Client: The target is a RelE/ParE family toxin from a type II toxin-antitoxin system of Euryarchaeota: MSYRVKVHRRVEKFLKTIPKKEKERIKVLILSLENPYEVPHVRVKGEKGVYRARVGKYRILYSVFEEEGLVLVLKVDKRERVYG

The starting design is a 93-residue minibinder: QEEEEDEKIMSFDYMIKKAKSKKVKKLLKAFKKFNKSGSKKDMKKGIKLLKKLEKNEYARLMLSFLKKARSKDKVKHIFRTVGYPIQEDDIDQ

Predicted structure:
Amino acid sequence: MSYRVKVHRRVEKFLKTIPKKEKERIKVLILSLENPYEVPHVRVKGEKGVYRARVGKYRILYSVFEEEGLVLVLKVDKRERVYG
Amino acid sequence: QEEEEDEKIMSFDYMIKKAKSKKVKKLLKAFKKFNKSGSKKDMKKGIKLLKKLEKNEYARLMLSFLKKARSKDKVKHIFRTVGYPIQEDDIDQ
């Protein structure tokens, strides 16, 4: 059974500020969160049910409510590159 | 590597600092207190304050989730993960 995906309006605002091609790639990933455990992700430490996924230089933070069948997309931001 | 940054922004202290309104700050402080104590008293205070924010769609969402919550751990999860979008909406006000 697939999940409903709800996107916070601040995420929608952020997506308007980035190039169309990158926005479309992020939108494709967001749609794939209808099956959130099939999306490559890492778990946020200390926060049960909160995950991060990546699309290029962007990071997507989202929470999964299994009993409610909902994914909330909380934040999208640009990852700063670090060599070390 | 930078999961620590996500841990920071999901913290109640961070959310309380970012919130603009007294109502949302008070709500988040109540959530923080319950998260530490686990007491029914603190949980009920948080829910009471949450009902005062019913105009916010995420507050209504949280209330609907709380009706079915059957454990303290579930309530803690709801308070934190739906508390974040409530705080983010408050910034936009």
């Amino acid at each position: 059974m697939s999940y409903r995906v709800k996107v916070h309006r601040r995420v929608e605002k952020f997506l308007k500020t980035i190039p169309k091609k990158e926005k479309e790639r992020i939108k494709v990933l967001i749609l794939s969160l209808e099956n959130p455990y099939e999306v490559p992700h890492v778990r946020v430490k200390g926060e049960k049910g909160v995950y991060r996924a990546r699309v290029g230089k962007y990071r997507i933070l989202y929470s999964v409510f299994e009993e409610e069948g909902l994914v909330l997309v909380l934040k999208v931001d640009k990852r700063e590159r670090v060599y070390g | 590597q930078e999961e620590e940054e996500d841990e920071k922004i999901m913290s109640f202290d961070y959310m309380i600092k970012k919130a603009k309104s007294k109502k949302v700050k008070k709500l988040l402080k109540a959530f923080k207190k319950f998260n530490k104590s686990g007491s029914k008293k603190d949980m009920k205070k948080g829910i009471k304050l949450l009902k005062k924010l019913e105009k916010n769609e995420y507050a209504r969402l949280m209330l609907s989730f709380l009706k079915k919550a059957r454990s303290k751990d579930k309530v803690k999860h709801i308070f934190r993960t739906v508390g974040y979008p409530i705080q983010e909406d408050d910034i936009d006000q």

Where do they meet?

Consultant: Binder helices 1, 5 and 6 cover a target sheet bearing Phe65, Leu70, Leu72 and Leu74. Around it lie the target's basic Lys6, Arg9, Arg10 and Arg52 and acidic Glu47, Glu67 and Glu68. All structures and binding verdicts here are computed, and no experiment supports them. Mutations are in the binder, and the residues they contact are the target's.

Client: What does p.Glu7Leu do? This helix 1 glutamate only grazes Val44 and Lys45.

Consultant: Predicted binding is unchanged. Leucine rests on Val44, apparently too small a gain to matter, so the start remains the working design.

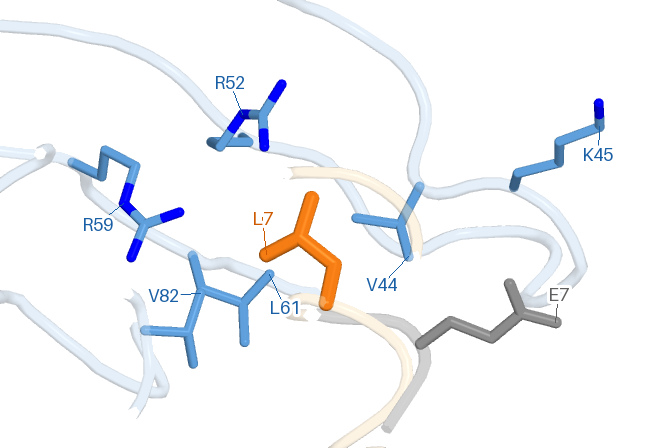
p.Glu7Leu near target Val44 and Lys45, with the old side chain gray, the new one orange and target residues blue. Only one of the repeated predictions is pictured each time, with dashes for its possible hydrogen bonds; some don't hold up in repeat predictions, and the text doesn't count them.

Client: And p.Glu7Lys with p.Leu61Phe? Binder Leu61, in helix 5, lies against Leu72.

Consultant: The modelled interface deteriorates sharply. Lys7 hardly reaches Lys45, Phe61 meets Lys6 instead of Leu72, and helix 6 loses packing. Ring bulk or added positive charge could be responsible.

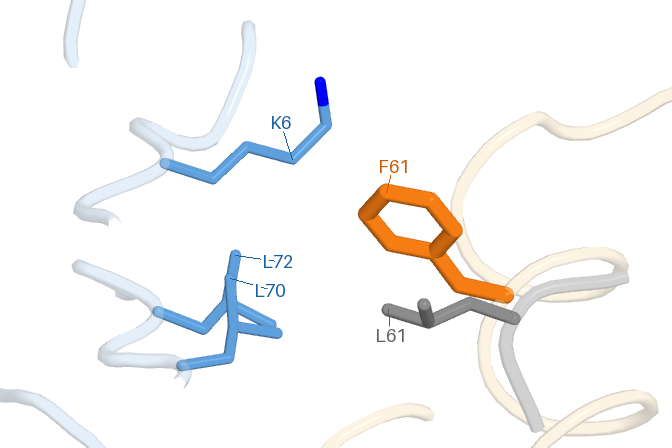
p.Leu61Phe with target Lys6, Leu70 and Leu72.

Client: Helix 6's Glu88 forms a salt bridge with Arg10. What about p.Glu88Gln?

Consultant: Predicted binding holds steady. Glutamine hydrogen-bonds to Arg10, suggesting a neutral polar partner suffices. Glu88 stays.

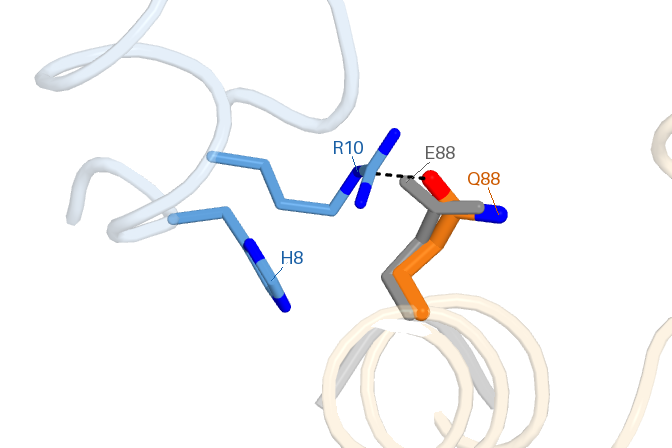
p.Glu88Gln with target His8 and Arg10.

Client: What of p.Ile9Arg, where helix 1 just brushes target Leu61 and Lys75?

Consultant: The modelled interface improves, and this mutant becomes the working design. Arginine lies along Lys75 and forms a salt bridge with Asp77. Reaching that acid probably outweighs the nearby like charge.

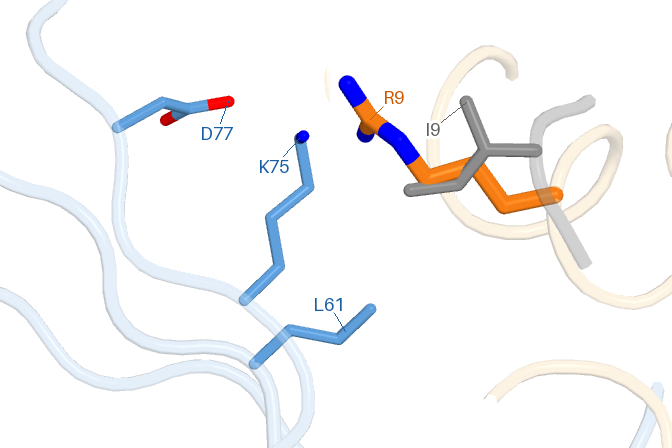
p.Ile9Arg with target Leu61, Lys75 and Asp77.

Client: How about p.Glu3His with p.Phe65Leu? Glu3 skims Val42 and Arg52, while binder Phe65, in helix 5, sits against target Phe65, Glu68 and Leu70.

Consultant: Predicted binding is reduced. His3 stays marginal and Leu65 loses Leu70. The smaller side chain may underfill that patch, though neither mutation is isolated.

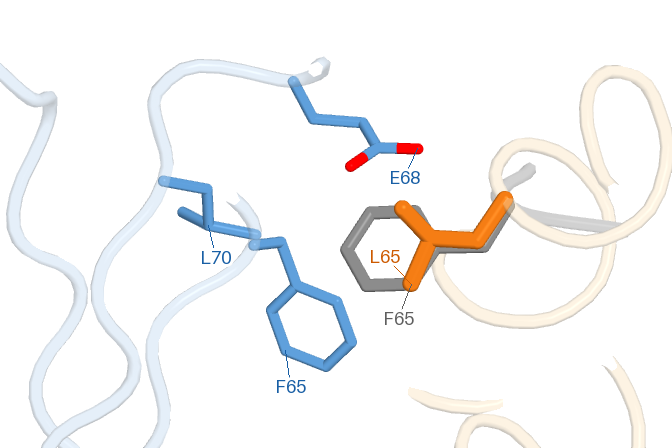
p.Phe65Leu with target Phe65, Glu68 and Leu70.

Client: And p.Glu3Gln with p.Asp92Ala? Asp92, ending helix 6, pairs with Arg10.

Consultant: The modelled interface deteriorates. Gln3 gains contact with Lys45, but Ala92 touches Arg10 without a salt bridge. Removing acids facing a basic surface is a plausible cost.

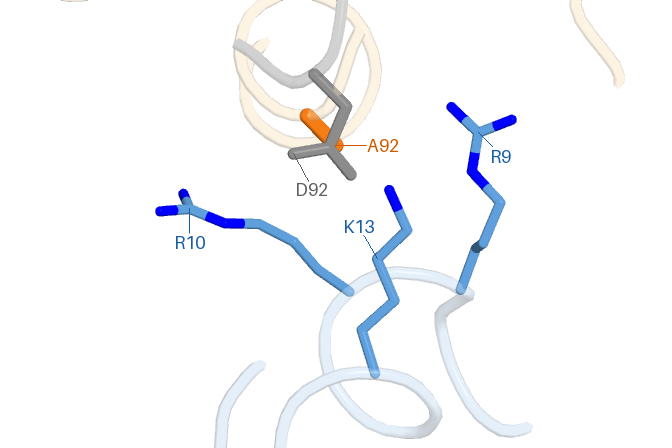
p.Asp92Ala with target Arg9, Arg10 and Lys13.

Client: His77 in helix 6 now rests on Glu47 and hydrogen-bonds to it. What happens with p.His77Gln?

Consultant: Predicted binding is reduced. Glutamine loses Glu47 and scarcely reaches Lys48, so it probably sits less snugly against this loop.

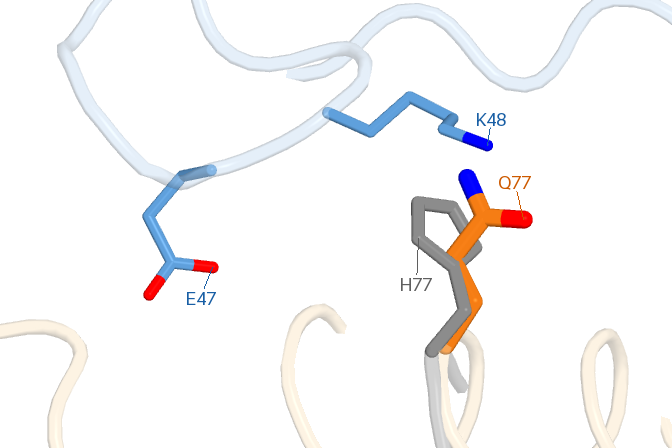
p.His77Gln with target Glu47 and Lys48.

Client: What about p.Glu7Gln with p.Pro85Leu? Glu7 now contacts Lys45. Pro85, in helix 6, touches Leu72 and Leu74, and its backbone hydrogen-bonds to His8.

Consultant: The modelled interface improves, and both join the working design. Gln7 hydrogen-bonds to the Lys45 backbone. Leu85 keeps proline's contacts, adding packing against His8 and a backbone hydrogen bond to Arg10. Either the polar anchor or the fuller hydrophobic contact could explain the gain.

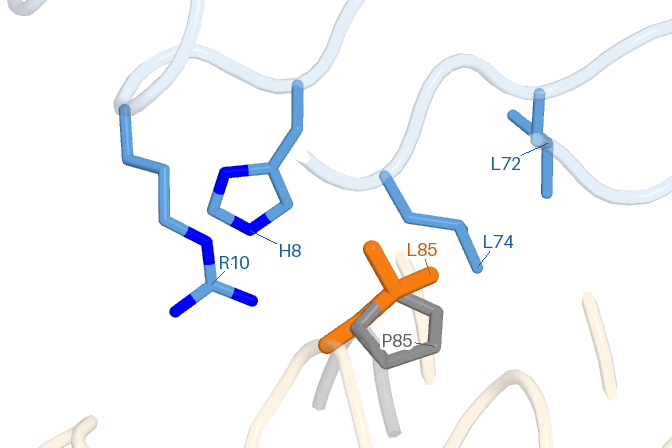
p.Pro85Leu with target His8, Arg10, Leu72 and Leu74.

Client: And p.Glu3Leu alone, with Glu3 at the fringe of Arg52?

Consultant: Predicted binding is unchanged. Leucine finds no lasting partner, so the position seems peripheral. Glu3 stays.

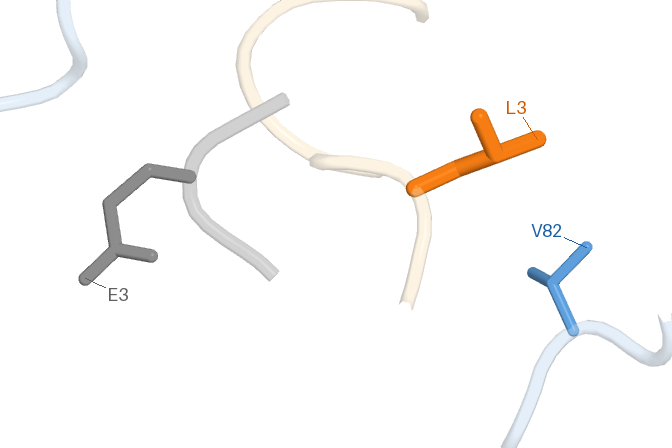
p.Glu3Leu and target Val82, with the old binder laid onto the new pose.

Client: How does p.Phe65Trp with p.His77Tyr fare? Binder Phe65 keeps its patch, and His77 now touches Gly49 and target Phe65, hydrogen-bonding to the Gly49 backbone.

Consultant: Predicted binding is greatly reduced. Trp65 adds Leu72, and Tyr77 adds Lys48 and a hydrogen bond to the Val64 backbone. Yet binder Met10 loses Val50 and Thr81 its bond to Ser63, so the larger rings may displace other contacts.

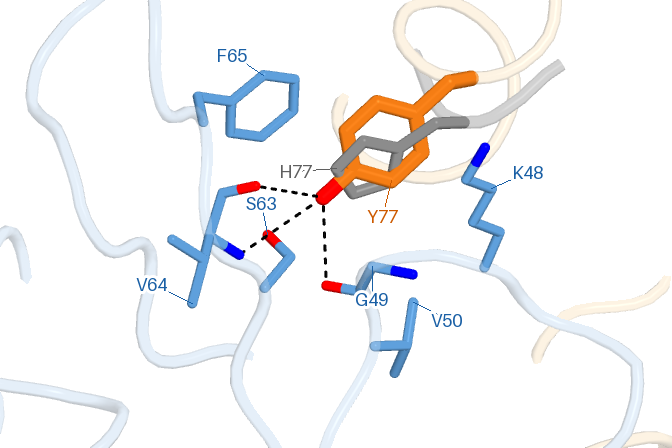
p.His77Tyr with target Lys48, Gly49, Val64 and Phe65.

Client: And p.Glu5Tyr with p.His77Leu? Helix 1's Glu5 forms a salt bridge with Arg59.

Consultant: The modelled interface is about the same, and neither is kept. Tyr5 leans on Arg59 and hydrogen-bonds to Asp77. Leu77 retains Gly49 and target Phe65 without the hydrogen bond, hinting that fit matters most there.

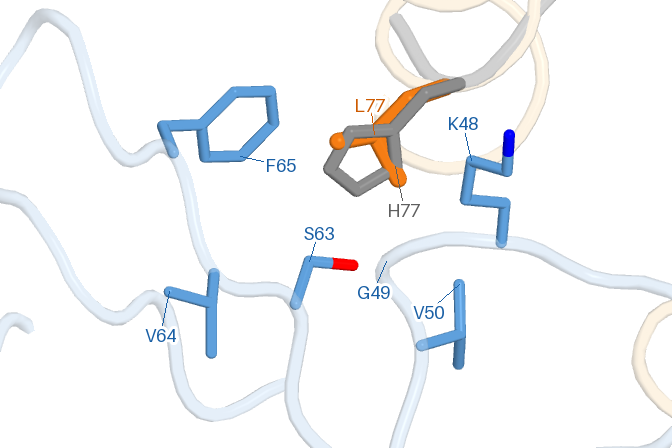
p.His77Leu with target Gly49, Ser63 and Phe65.

Client: What of p.Arg9Glu with p.Tyr84Glu? Binder Arg9 pairs with Asp77, close to Arg59. Tyr84, in helix 6, covers target Leu61, Leu74 and Lys75.

Consultant: The modelled interface deteriorates, despite new salt bridges from Glu9 to Arg59 and Glu84 to Arg10. The Asp77 link and Tyr84's contact with Lys75 vanish, and a charge beside leucines may be costly.

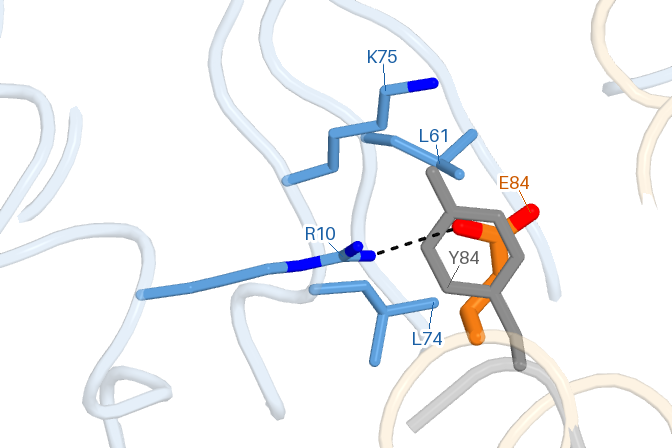
p.Tyr84Glu with target Arg10, Leu61, Leu74 and Lys75.

Client: And p.Glu2Asp with p.Asp6Glu in helix 1? Glu2 forms salt bridges with Arg52, Arg54 and Arg79, while Asp6 pairs with Arg52 and touches Val44.

Consultant: Predicted binding is reduced. Both replacements make only glancing contact, and their salt bridges are gone. Charge is conserved, so side-chain length probably matters.

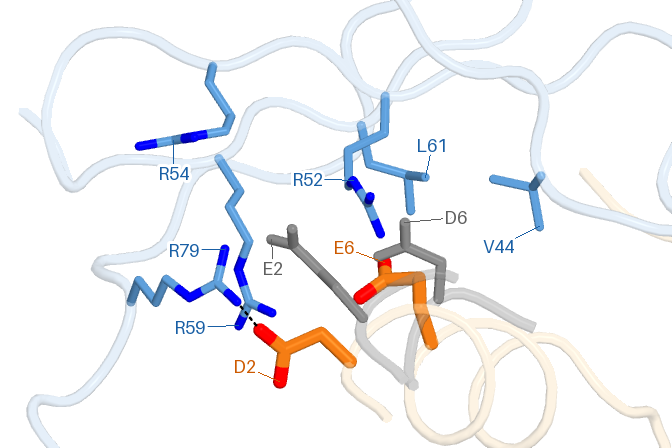
p.Glu2Asp and p.Asp6Glu with target Arg52, Arg54, Arg59 and Arg79.

Client: What about p.Lys74Asn with p.Asp89Val in helix 6? Lys74 pairs with Glu67 and Glu68, and Asp89 currently has no stable partner.

Consultant: The modelled interface deteriorates. Neither new residue holds a contact. Losing lysine's grip on the acidic patch is the likelier cause, though not an isolated one.

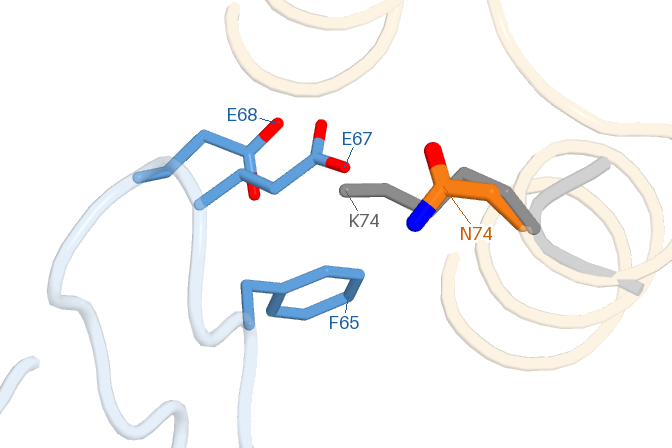
p.Lys74Asn with target Phe65, Glu67 and Glu68.

Client: And p.Tyr58Phe with p.Arg80Lys? Helix 5's Tyr58 touches Lys6, His8 and Leu72, and helix 6's Arg80 pairs with Glu47.

Consultant: Predicted binding is improved, and the working design takes both. Phe58 touches only His8, and Lys80 preserves the salt bridge, which hardly explains the gain. New hydrogen bonds elsewhere, from His77 to Ser63 and Asp89 to His8, may contribute.

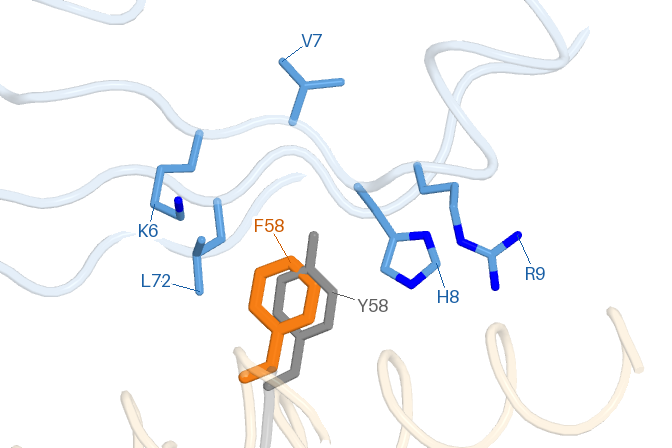
p.Tyr58Phe with target Lys6, His8 and Leu72.

Client: What happens with p.Phe58Trp and p.Phe65Leu? Phe58 rests on His8, and binder Phe65 on target Phe65, Glu68 and Leu70.

Consultant: The modelled interface deteriorates. Trp58 hydrogen-bonds to His8 and spreads over Lys6 and Val7, but binder Glu57 loses its salt bridge to Lys6. Leu65 again misses Leu70. Crowding at one position or underfilling at the other could account for it.

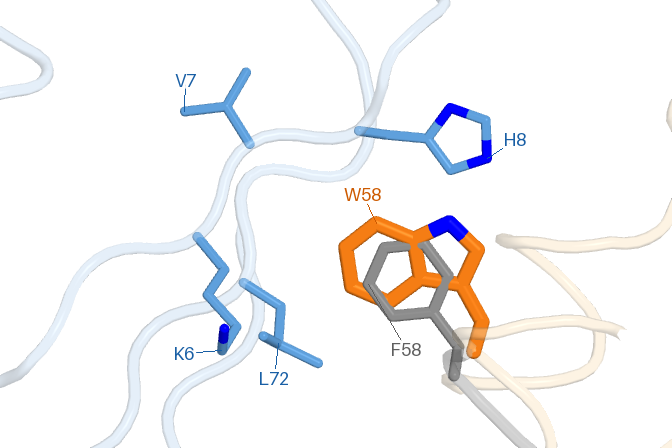
p.Phe58Trp with target Lys6, Val7 and His8.

Client: And p.Glu5Ile with p.Lys80Ala, which pair with Arg59 and Glu47 respectively?

Consultant: Predicted binding is reduced by a wide margin. Ile5 has no steady partner, and Ala80 falls almost short of Glu47. Giving up both salt bridges without replacement probably explains it.

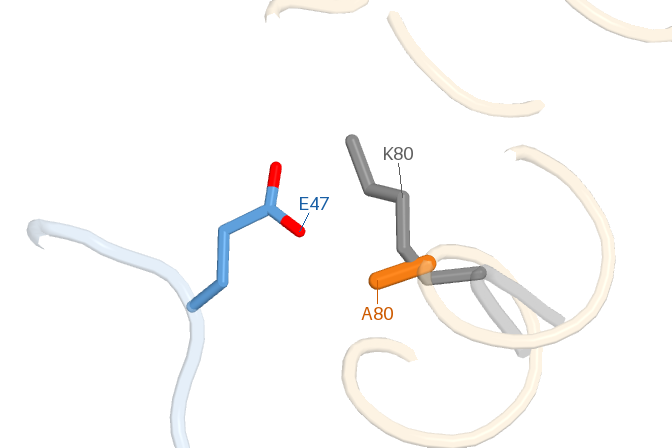
p.Lys80Ala with target Glu47.

Client: What does p.Arg9Tyr do? Binder Arg9 lies along Lys75 and pairs with Asp77, near Arg59.

Consultant: Predicted binding is unchanged, so arginine stays. Tyrosine keeps the Lys75 contact and hydrogen-bonds to Asp77, suggesting that a long side chain with a hydrogen-bond donor is enough.

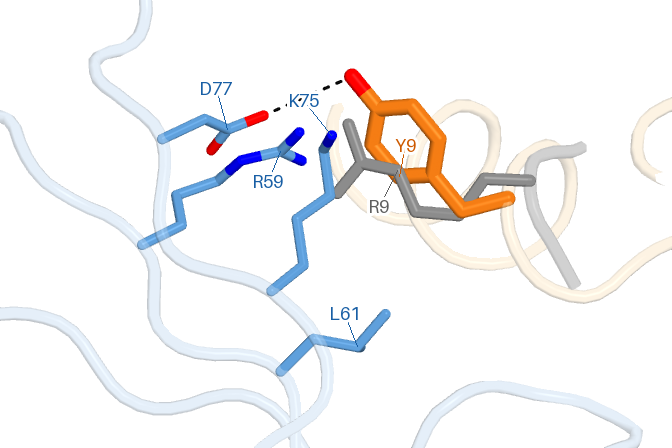
p.Arg9Tyr with target Arg59, Lys75 and Asp77.

Client: Which design is best overall?

Consultant: The one carrying p.Glu7Gln, p.Ile9Arg, p.Tyr58Phe, p.Arg80Lys and p.Pro85Leu. Its predicted binding is greatly improved over the start, with a confidently modelled interface: QEEEEDQKRMSFDYMIKKAKSKKVKKLLKAFKKFNKSGSKKDMKKGIKLLKKLEKNEFARLMLSFLKKARSKDKVKHIFKTVGYLIQEDDIDQ

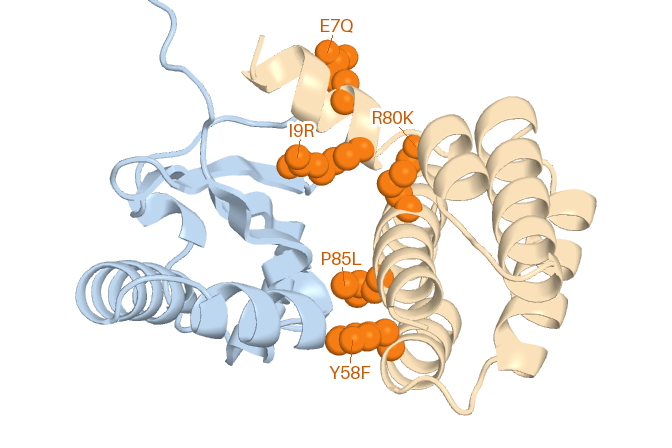
The final complex, target pale blue and binder pale orange, with side chains that differ from the start as orange spheres.

Client: So what does this target want from a binder?

Consultant: The predictions favor a hydrophobic center ringed by matched charges. Binder Met10, Tyr84 and Leu85 gather on target Leu74, while binder Phe65 covers target Phe65 and Leu70, and Phe58 meets His8. Position 77 suits histidine, or perhaps leucine, against Gly49.

Around the rim, binder Glu2, Glu5 and Asp6 face the target's arginine cluster, Asp92 faces its basic helix, and Lys74 and Lys80 meet its glutamates. Binder position 9 favors a long donor reaching Asp77, Gln7 bonds to the Lys45 backbone, and position 88 accepts glutamate or glutamine.

The predictions discourage glutamine at binder position 77. With less certainty, since those mutations come in pairs, they also discourage larger rings at 58, 61, 65 and 77, leucine at 65, a charge at 84, altered acid lengths at 2 and 6, and removing salt bridges without a substitute contact.